# Reading a nanobody's interface with a sterol carrier protein

The starting design is a nanobody whose three CDR loops sit against an SCP-2 family sterol carrier protein from Halomonas.

Target sequence: MTPSTLDKLQTRFDAQAASGMDEVFQFHFSDANSHYLVVKDGSLAVEEGEHDAPSVTLKMSTDTLKGVMNGEINGMTAFMTGKLKATGNVMLATKLGSLFPVG

Starting binder: QVQLQESGGGLVQPGGSLRLSCAASGLSSNVLAMSWYRQAPGKERELVATTFIEPGRTQYADSVKGRFTISRDNAKNTVSLQMNSLKPEDTAVYYCNLFMPENGEFERYWGQGTQVTVSS

A model of the two together, with the target as the first chain:
Amino acid sequence: MTPSTLDKLQTRFDAQAASGMDEVFQFHFSDANSHYLVVKDGSLAVEEGEHDAPSVTLKMSTDTLKGVMNGEINGMTAFMTGKLKATGNVMLATKLGSLFPVG
Amino acid sequence: QVQLQESGGGLVQPGGSLRLSCAASGLSSNVLAMSWYRQAPGKERELVATTFIEPGRTQYADSVKGRFTISRDNAKNTVSLQMNSLKPEDTAVYYCNLFMPENGEFERYWGQGTQVTVSS
Repeated sequence: MTPSTLDKLQTRFDAQAASGMDEVFQFHFSDANSHYLVVKDGSLAVEEGEHDAPSVTLKMSTDTLKGVMNGEINGMTAFMTGKLKATGNVMLATKLGSLFPVG
Repeated sequence: QVQLQESGGGLVQPGGSLRLSCAASGLSSNVLAMSWYRQAPGKERELVATTFIEPGRTQYADSVKGRFTISRDNAKNTVSLQMNSLKPEDTAVYYCNLFMPENGEFERYWGQGTQVTVSS
């Protein structure tokens, strides 16, 4: 997992879409260190490691994250095919597209 | 418990039409996507069409575009596949699939399948 993929999340983050949110998205990668996103009050923090109480946990490879962020892989299709897995409050995972629009 | 019942399969001549239907019961949450897959003998199961919870959003395999139309009736929890201009290569078992949140995970539910045979 390259830090540049995660750094792109800050650039693409839509603060208005995050209005009123207070959620933690935990990412577990098959090929990189875990990271989590804290989305609160229209702001985003990206941290390495494990959060104590994530709202939702997402499992994927770093290639899958890159593909979804680049628009090469449809996010819902990635869930349906098992390339992207979620546990917890899984409906939050469906909001990631609005929080991080491709363009 | 979620249960899926497919219907509408059968034997049809090339150029003919069939309408598949899948009725879902036991749903505990919103269905995010309803799909039809098919599997011909000796081949892997492949996606044919999907209708998503977002209104009007659909997706089709290239091999069926313009010939097949997927639709859903949320009031009856039913997904249908109108198959026109059928070809021998459309012969397969067709499976209904639901994708939905359940018990803190995304779950997929499969029907038992309905046979479609297109023969000259």

Numbering runs sequentially along each chain, without an antibody scheme. The binder rests on the target's helical Met76, Phe79, Met80, Val90 and Met91, while CDR3 also reaches the strand residues Ala86 and Thr87 and the loop residue Gly88. Every residue named from 74 to 94 is the target's; all others are the binder's.

All structures and outcomes here are computed, not measured. Each step edits the working design, the best so far.

## Step 1

Isoleucine goes in place of Leu32, which lies against the target's Met76 and Met91, and serine in place of Phe52, also against Met76. Is this a predicted upgrade or downgrade?

A large downgrade, with no reliable binding pose. Serine probably leaves Met76 poorly covered, though isoleucine's shape may also matter.

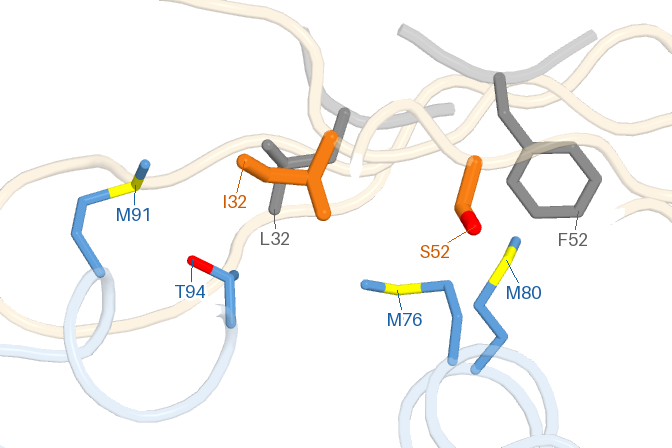
Ile32 and Ser52 near the target's Met76 and Met91, with old side chains gray, new ones orange and target residues blue. The close-ups each come from a single predicted structure, whose polar contacts are dashed; the text follows the consensus of the predictions, so the two can differ.

## Step 2

Can tyrosine in place of Thr50, which grazes the target's Met80, and asparagine in place of Arg57, which grazes Asn74, be expected to benefit binding?

No, they are predicted to be very detrimental. The model cannot place the binder with confidence, and such faint original contacts do not explain why.

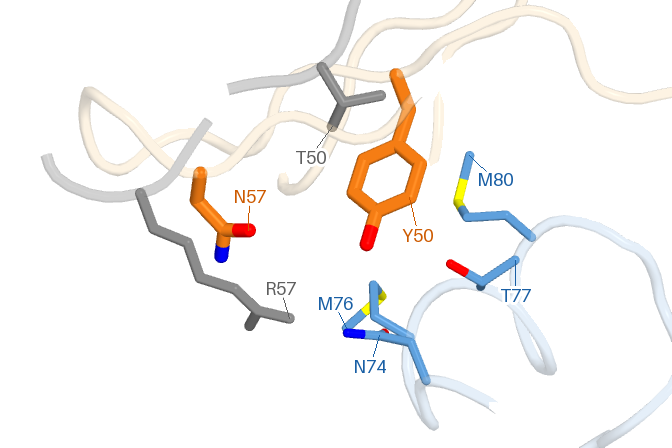
Tyr50 and Asn57 with the target's Asn74, Thr77 and Met80.

## Step 3

Phenylalanine goes in place of Leu32, serine in place of both Phe99 and Gly104, and methionine in place of Phe106. Leu32 meets the target's two methionines, 76 and 91; Phe99 covers Met76, Phe79 and Met80; Gly104 hydrogen-bonds to Gly88, backbone to backbone; Phe106 covers Phe79, Ala86 and Val90. Does modelled association become less stable?

Yes, far less, and no convincing pose remains. Removing both CDR3 rings plausibly hollows out the hydrophobic interface.

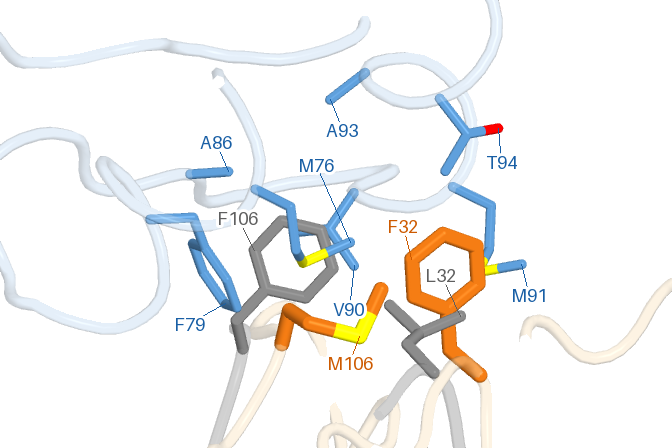
Met106 and Phe32 with the target's Met76, Phe79, Val90 and Met91.

## Step 4

With phenylalanine in place of both Ser35, just brushing the target's Met80, and Pro101, resting on Met91, how does predicted binding compare with the working design?

It is far worse, and the pose is uncertain. Two bulky rings may crowd the interface, and CDR3 may miss proline's rigidity.

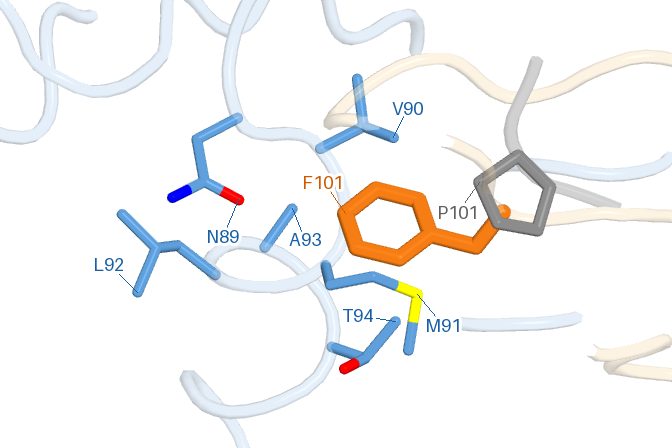
Phe101 near the target's Val90 and Met91, with the variant overlaid on the earlier pose.

## Step 5

Could isoleucine in place of both Leu32, on the target's Met76 and Met91, and Phe106, on Phe79, Ala86 and Val90, weaken the interaction?

Yes, the prediction is much weaker binding, without a dependable pose. Both positions remain hydrophobic, so shape probably matters too.

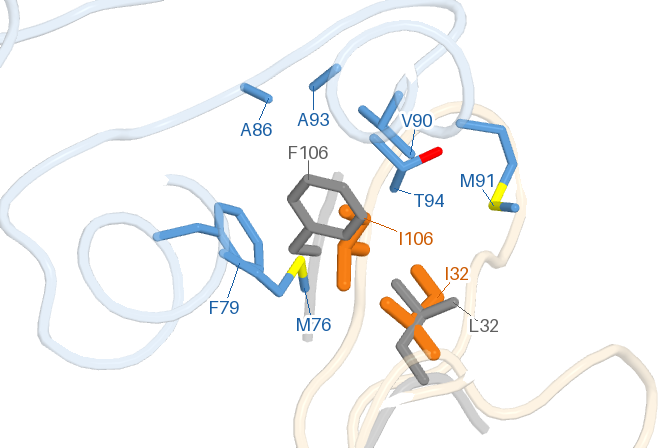
Ile106 and Ile32 with the target's Met76, Phe79, Val90 and Met91.

## Step 6

In CDR1, glycine goes in place of Ser29 and leucine in place of Val31. Neither old residue steadily touches the target. Should we expect an upgrade or a downgrade?

A predicted upgrade, and both edits are carried forward. Neither new residue makes steady contact, but Thr50 now packs against the target's Met80 and Gln59 hydrogen-bonds to Thr77, while Ala33 leaves Met80. A reshaped loop may seat the binder differently.

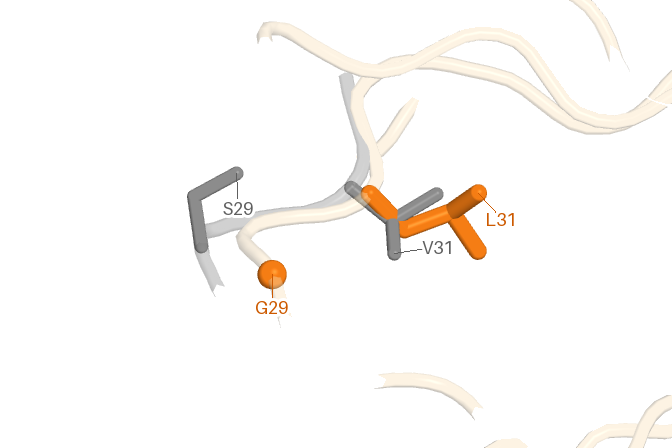
Gly29 and Leu31, with no target residue close enough to draw.

## Step 7

Arginine goes in place of both Ser35, at the edge of the target's Met80, and Glu105, against Thr87. Aspartate goes in place of Gln59, bonded to Thr77, and serine in place of Gly104, bonded to Gly88. Is this beneficial for binding?

No, it is predicted to do great harm, leaving no credible pose. A long, charged arginine may suit the Met80 surface badly, though any of the four could contribute.

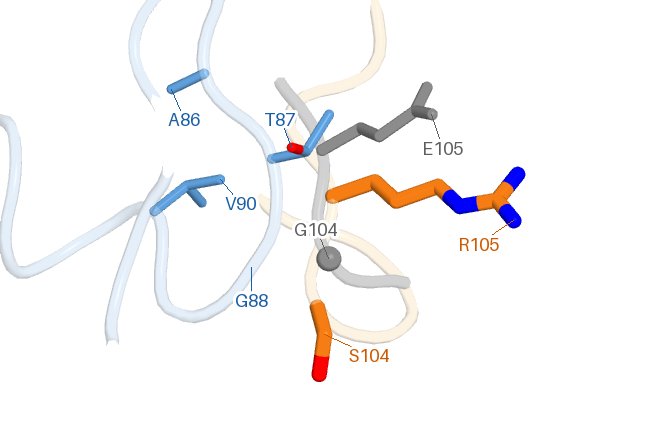
Ser104 and Arg105 near the target's Thr87 and Gly88, with the variant overlaid on the earlier pose.

## Step 8

Lysine goes in place of Gly104, the backbone partner of the target's Gly88, and histidine in place of Arg108, which hydrogen-bonds to the backbone of Phe79 and Met80. Does modelled association become less stable?

No, it becomes far more stable, and this is the new working design. Lys104 keeps its backbone bond and also packs against Gly88. His108 retains only the Met80 bond but now leans on that residue, and Ala33 returns to it. Added packing probably helps, though the two edits cannot be separated.

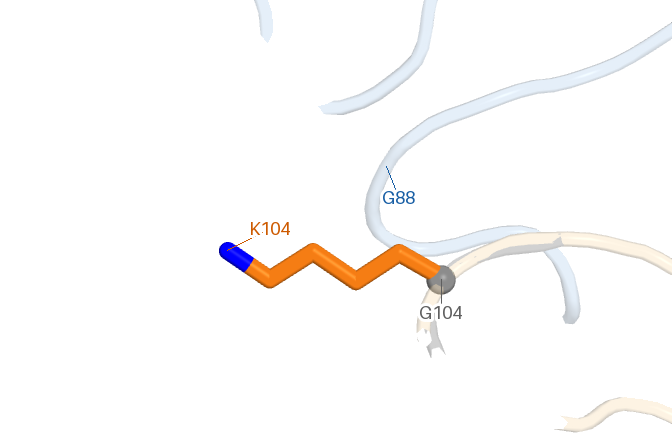
Lys104 beside the target's Gly88.

## Step 9

Serine goes in place of Gly29 and isoleucine in place of Thr58, both without steady target contact. Alanine goes in place of Pro101, on the target's Met91, and asparagine in place of Lys104, on Gly88. How does predicted binding compare?

It is worse. Asn104 preserves the Gly88 contacts, but Ala101 only skims Val90 and Met91, and Leu32 loses Met76. Thinner cover over the methionines is a likely cause.

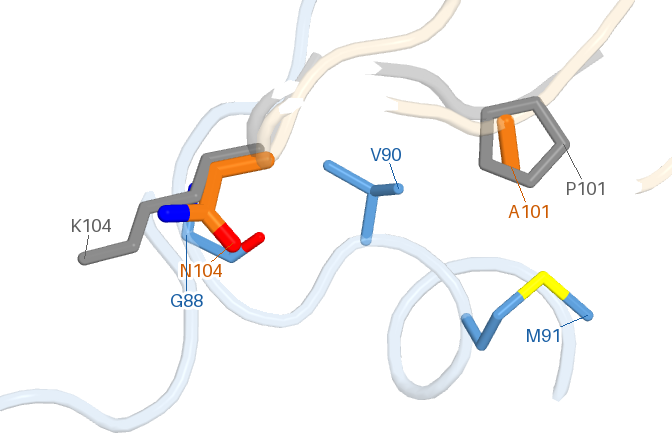
Asn104 and Ala101 with the target's Gly88, Val90 and Met91.

## Step 10

Valine goes in place of Leu32, aspartate in place of Phe52 and isoleucine in place of Phe99, all three old residues touching the target's Met76. Leucine goes in place of Gln59, bonded to Thr77. Could this weaken the interaction?

Yes, it is predicted to weaken greatly, and the pose is unresolved. Smaller side chains and a charge beside Met76 probably spoil that nonpolar contact.

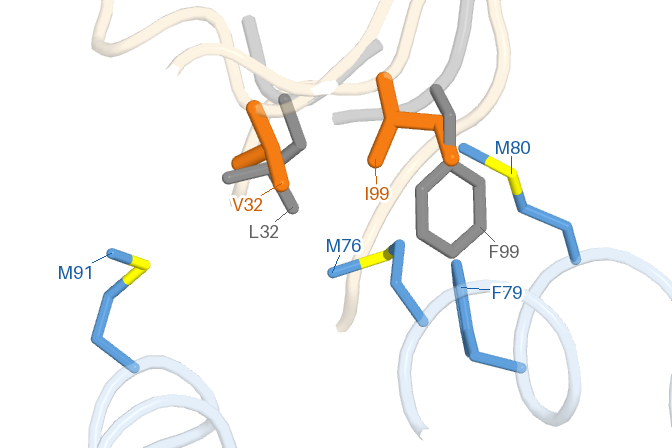
Ile99 and Val32 with the target's Met76, Phe79, Met80 and Met91.

## Step 11

Proline goes in place of Phe52 and isoleucine in place of Phe99, both on the target's Met76. Methionine goes in place of Glu105, on Thr87, and tyrosine in place of Phe106, on Phe79, Ala86, Val90 and Thr94. Is the modelled result an upgrade or a downgrade?

A large downgrade, with no trustworthy pose. Two rings are gone, and tyrosine's hydroxyl may be unwelcome in a largely nonpolar site.

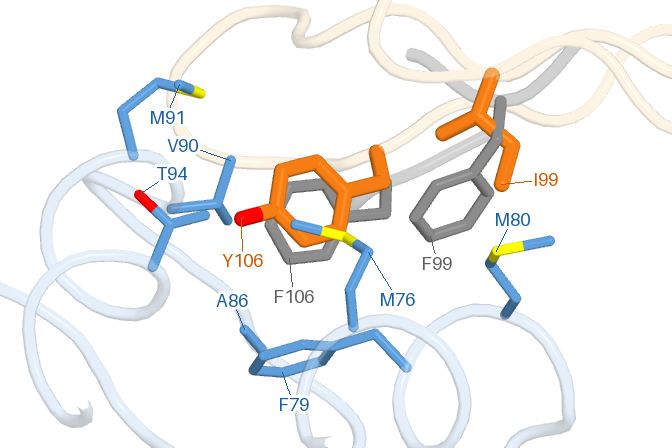
Tyr106 and Ile99 near the target's Phe79, Met80 and Val90, with the variant overlaid on the earlier pose.

## Step 12

Tryptophan goes in place of Thr50, on the target's Met80, and isoleucine in place of Phe52, on Met76. Serine goes in place of Arg57, now without steady contact, and asparagine in place of Lys104, on Gly88. Can this be expected to benefit binding?

Yes, it is predicted to help, and all four join the working design. Trp50 packs against Thr77 and Met80 and hydrogen-bonds to Thr77, plausibly outweighing Leu47's lost contact with Met80 and Phe106's with Thr94. Ile52 and Asn104 keep their predecessors' contacts; Ser57 has no steady one.

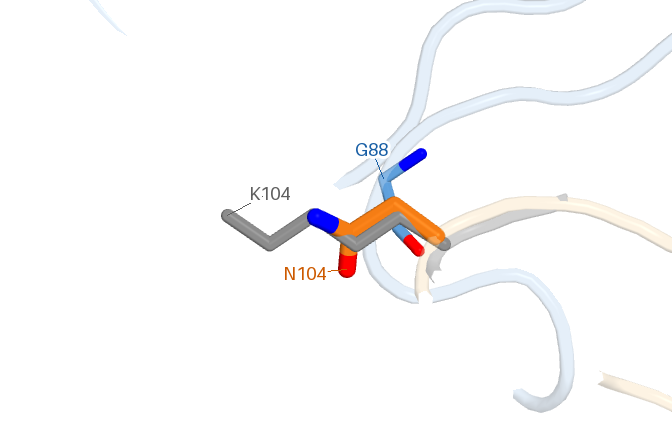
Asn104 beside the target's Gly88.

## Step 13

Lysine goes in place of Asn30, on the target's Met91, and methionine in place of Leu32, on Met76 and Met91. Does modelled association become less stable?

No, it stays about the same, so the working design stands. Lys30 only brushes Met91, but Leu47 regains Met80 and Met32 reaches both methionines, perhaps because it is flexible and, like leucine, unbranched near the backbone.

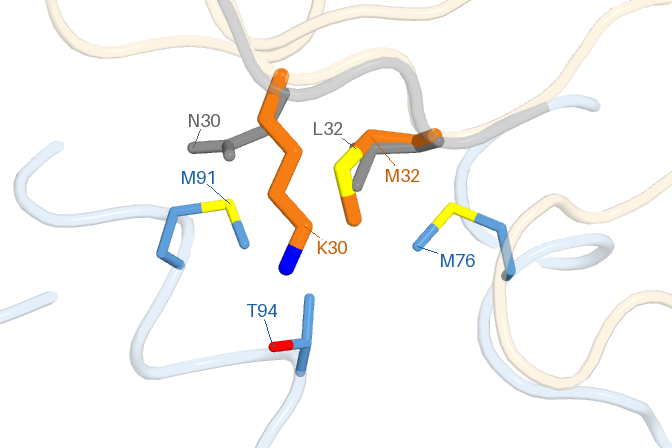
Met32 and Lys30 with the target's Met76, Met91 and Thr94.

## Step 14

Aspartate goes in place of Asn30, on the target's Met91; threonine in place of Trp50, on Thr77 and Met80; glutamate in place of Thr58, without steady contact; and glutamine in place of His108, on Met80. How does predicted binding compare?

It is worse. Asp30 leaves Met91, Thr50 keeps only Met80, and Gln108 retains its hydrogen bond without the packing. New contacts from Tyr37, Leu47 and Gln59 apparently cannot compensate.

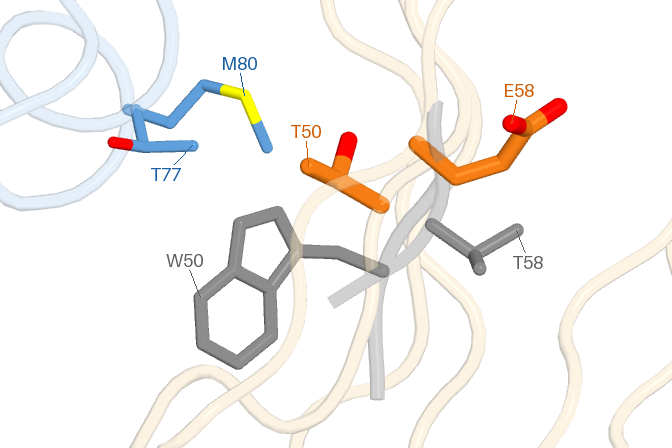
Thr50 and Glu58 with the target's Thr77 and Met80.

## Step 15

Could phenylalanine in place of Trp50, which bonds to the target's Thr77 and covers Met80, and methionine in place of Asn104, on Gly88, weaken the interaction?

Yes, weaker binding is predicted. Met104 keeps the Gly88 contacts, Phe50 covers Met76, Thr77 and Met80, and Tyr37 and Leu47 gain contacts. But phenylalanine lacks tryptophan's ring NH, and the lost Thr77 hydrogen bond may be the cost.

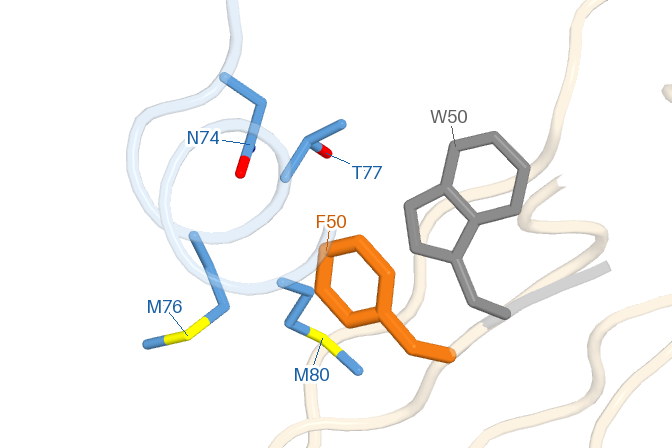
Phe50 with the target's Met76, Thr77 and Met80.

## Step 16

Valine goes in place of Leu32, on the target's Met76 and Met91; threonine in place of Ser35, grazing Met80; alanine in place of Gln59, grazing Asn74 and Thr77; and serine in place of Asn104, on Gly88. Is this a predicted upgrade or downgrade?

A large downgrade. Val32, Thr35 and Ser104 keep the old contacts, while Ala59 loses touch and Ala33 leaves Met80. These modest changes do not explain so large a drop.

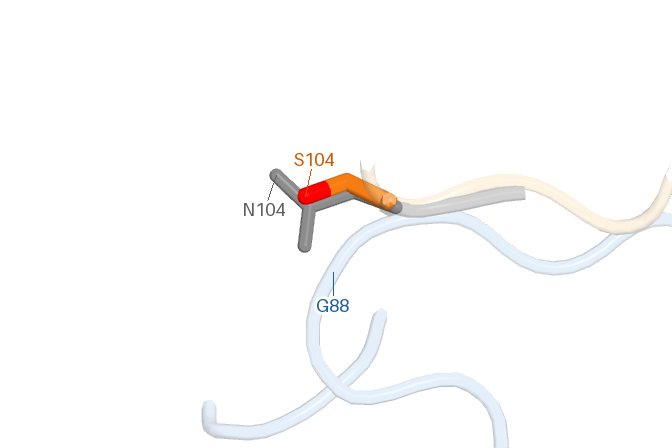
Ser104 beside the target's Gly88.

## What the target wants

The best design comes from step 12 and carries Gly29, Leu31, Trp50, Ile52, Ser57, Asn104 and His108. Its modelled interface is confident, and it is predicted to bind far better than the start.

Final binder: QVQLQESGGGLVQPGGSLRLSCAASGLSGNLLAMSWYRQAPGKERELVAWTIIEPGSTQYADSVKGRFTISRDNAKNTVSLQMNSLKPEDTAVYYCNLFMPENNEFEHYWGQGTQVTVSS

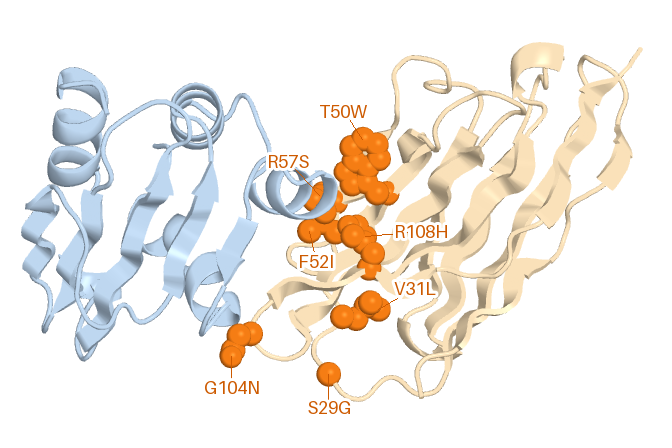
The final complex, target pale blue and binder pale orange, with side chains that differ from the start as orange spheres.

The predictions favor close hydrophobic cover of the target's Met76, Phe79, Met80, Val90 and Met91. On the binder, that means phenylalanines at 99 and 106, proline at 101, leucine or methionine at 32, and isoleucine or phenylalanine at 52.

They also favor residues that combine packing with a hydrogen bond: Trp50 at the target's Thr77, His108 at Met80, and lysine or asparagine at 104, whose bond to Gly88 uses the backbone.

Since edits always came in groups, the cautions are inferences. Avoid losing the CDR3 phenylalanines, placing valine or isoleucine at 32, putting polar residues or proline at 52, enlarging Ser35, or using serine at 104.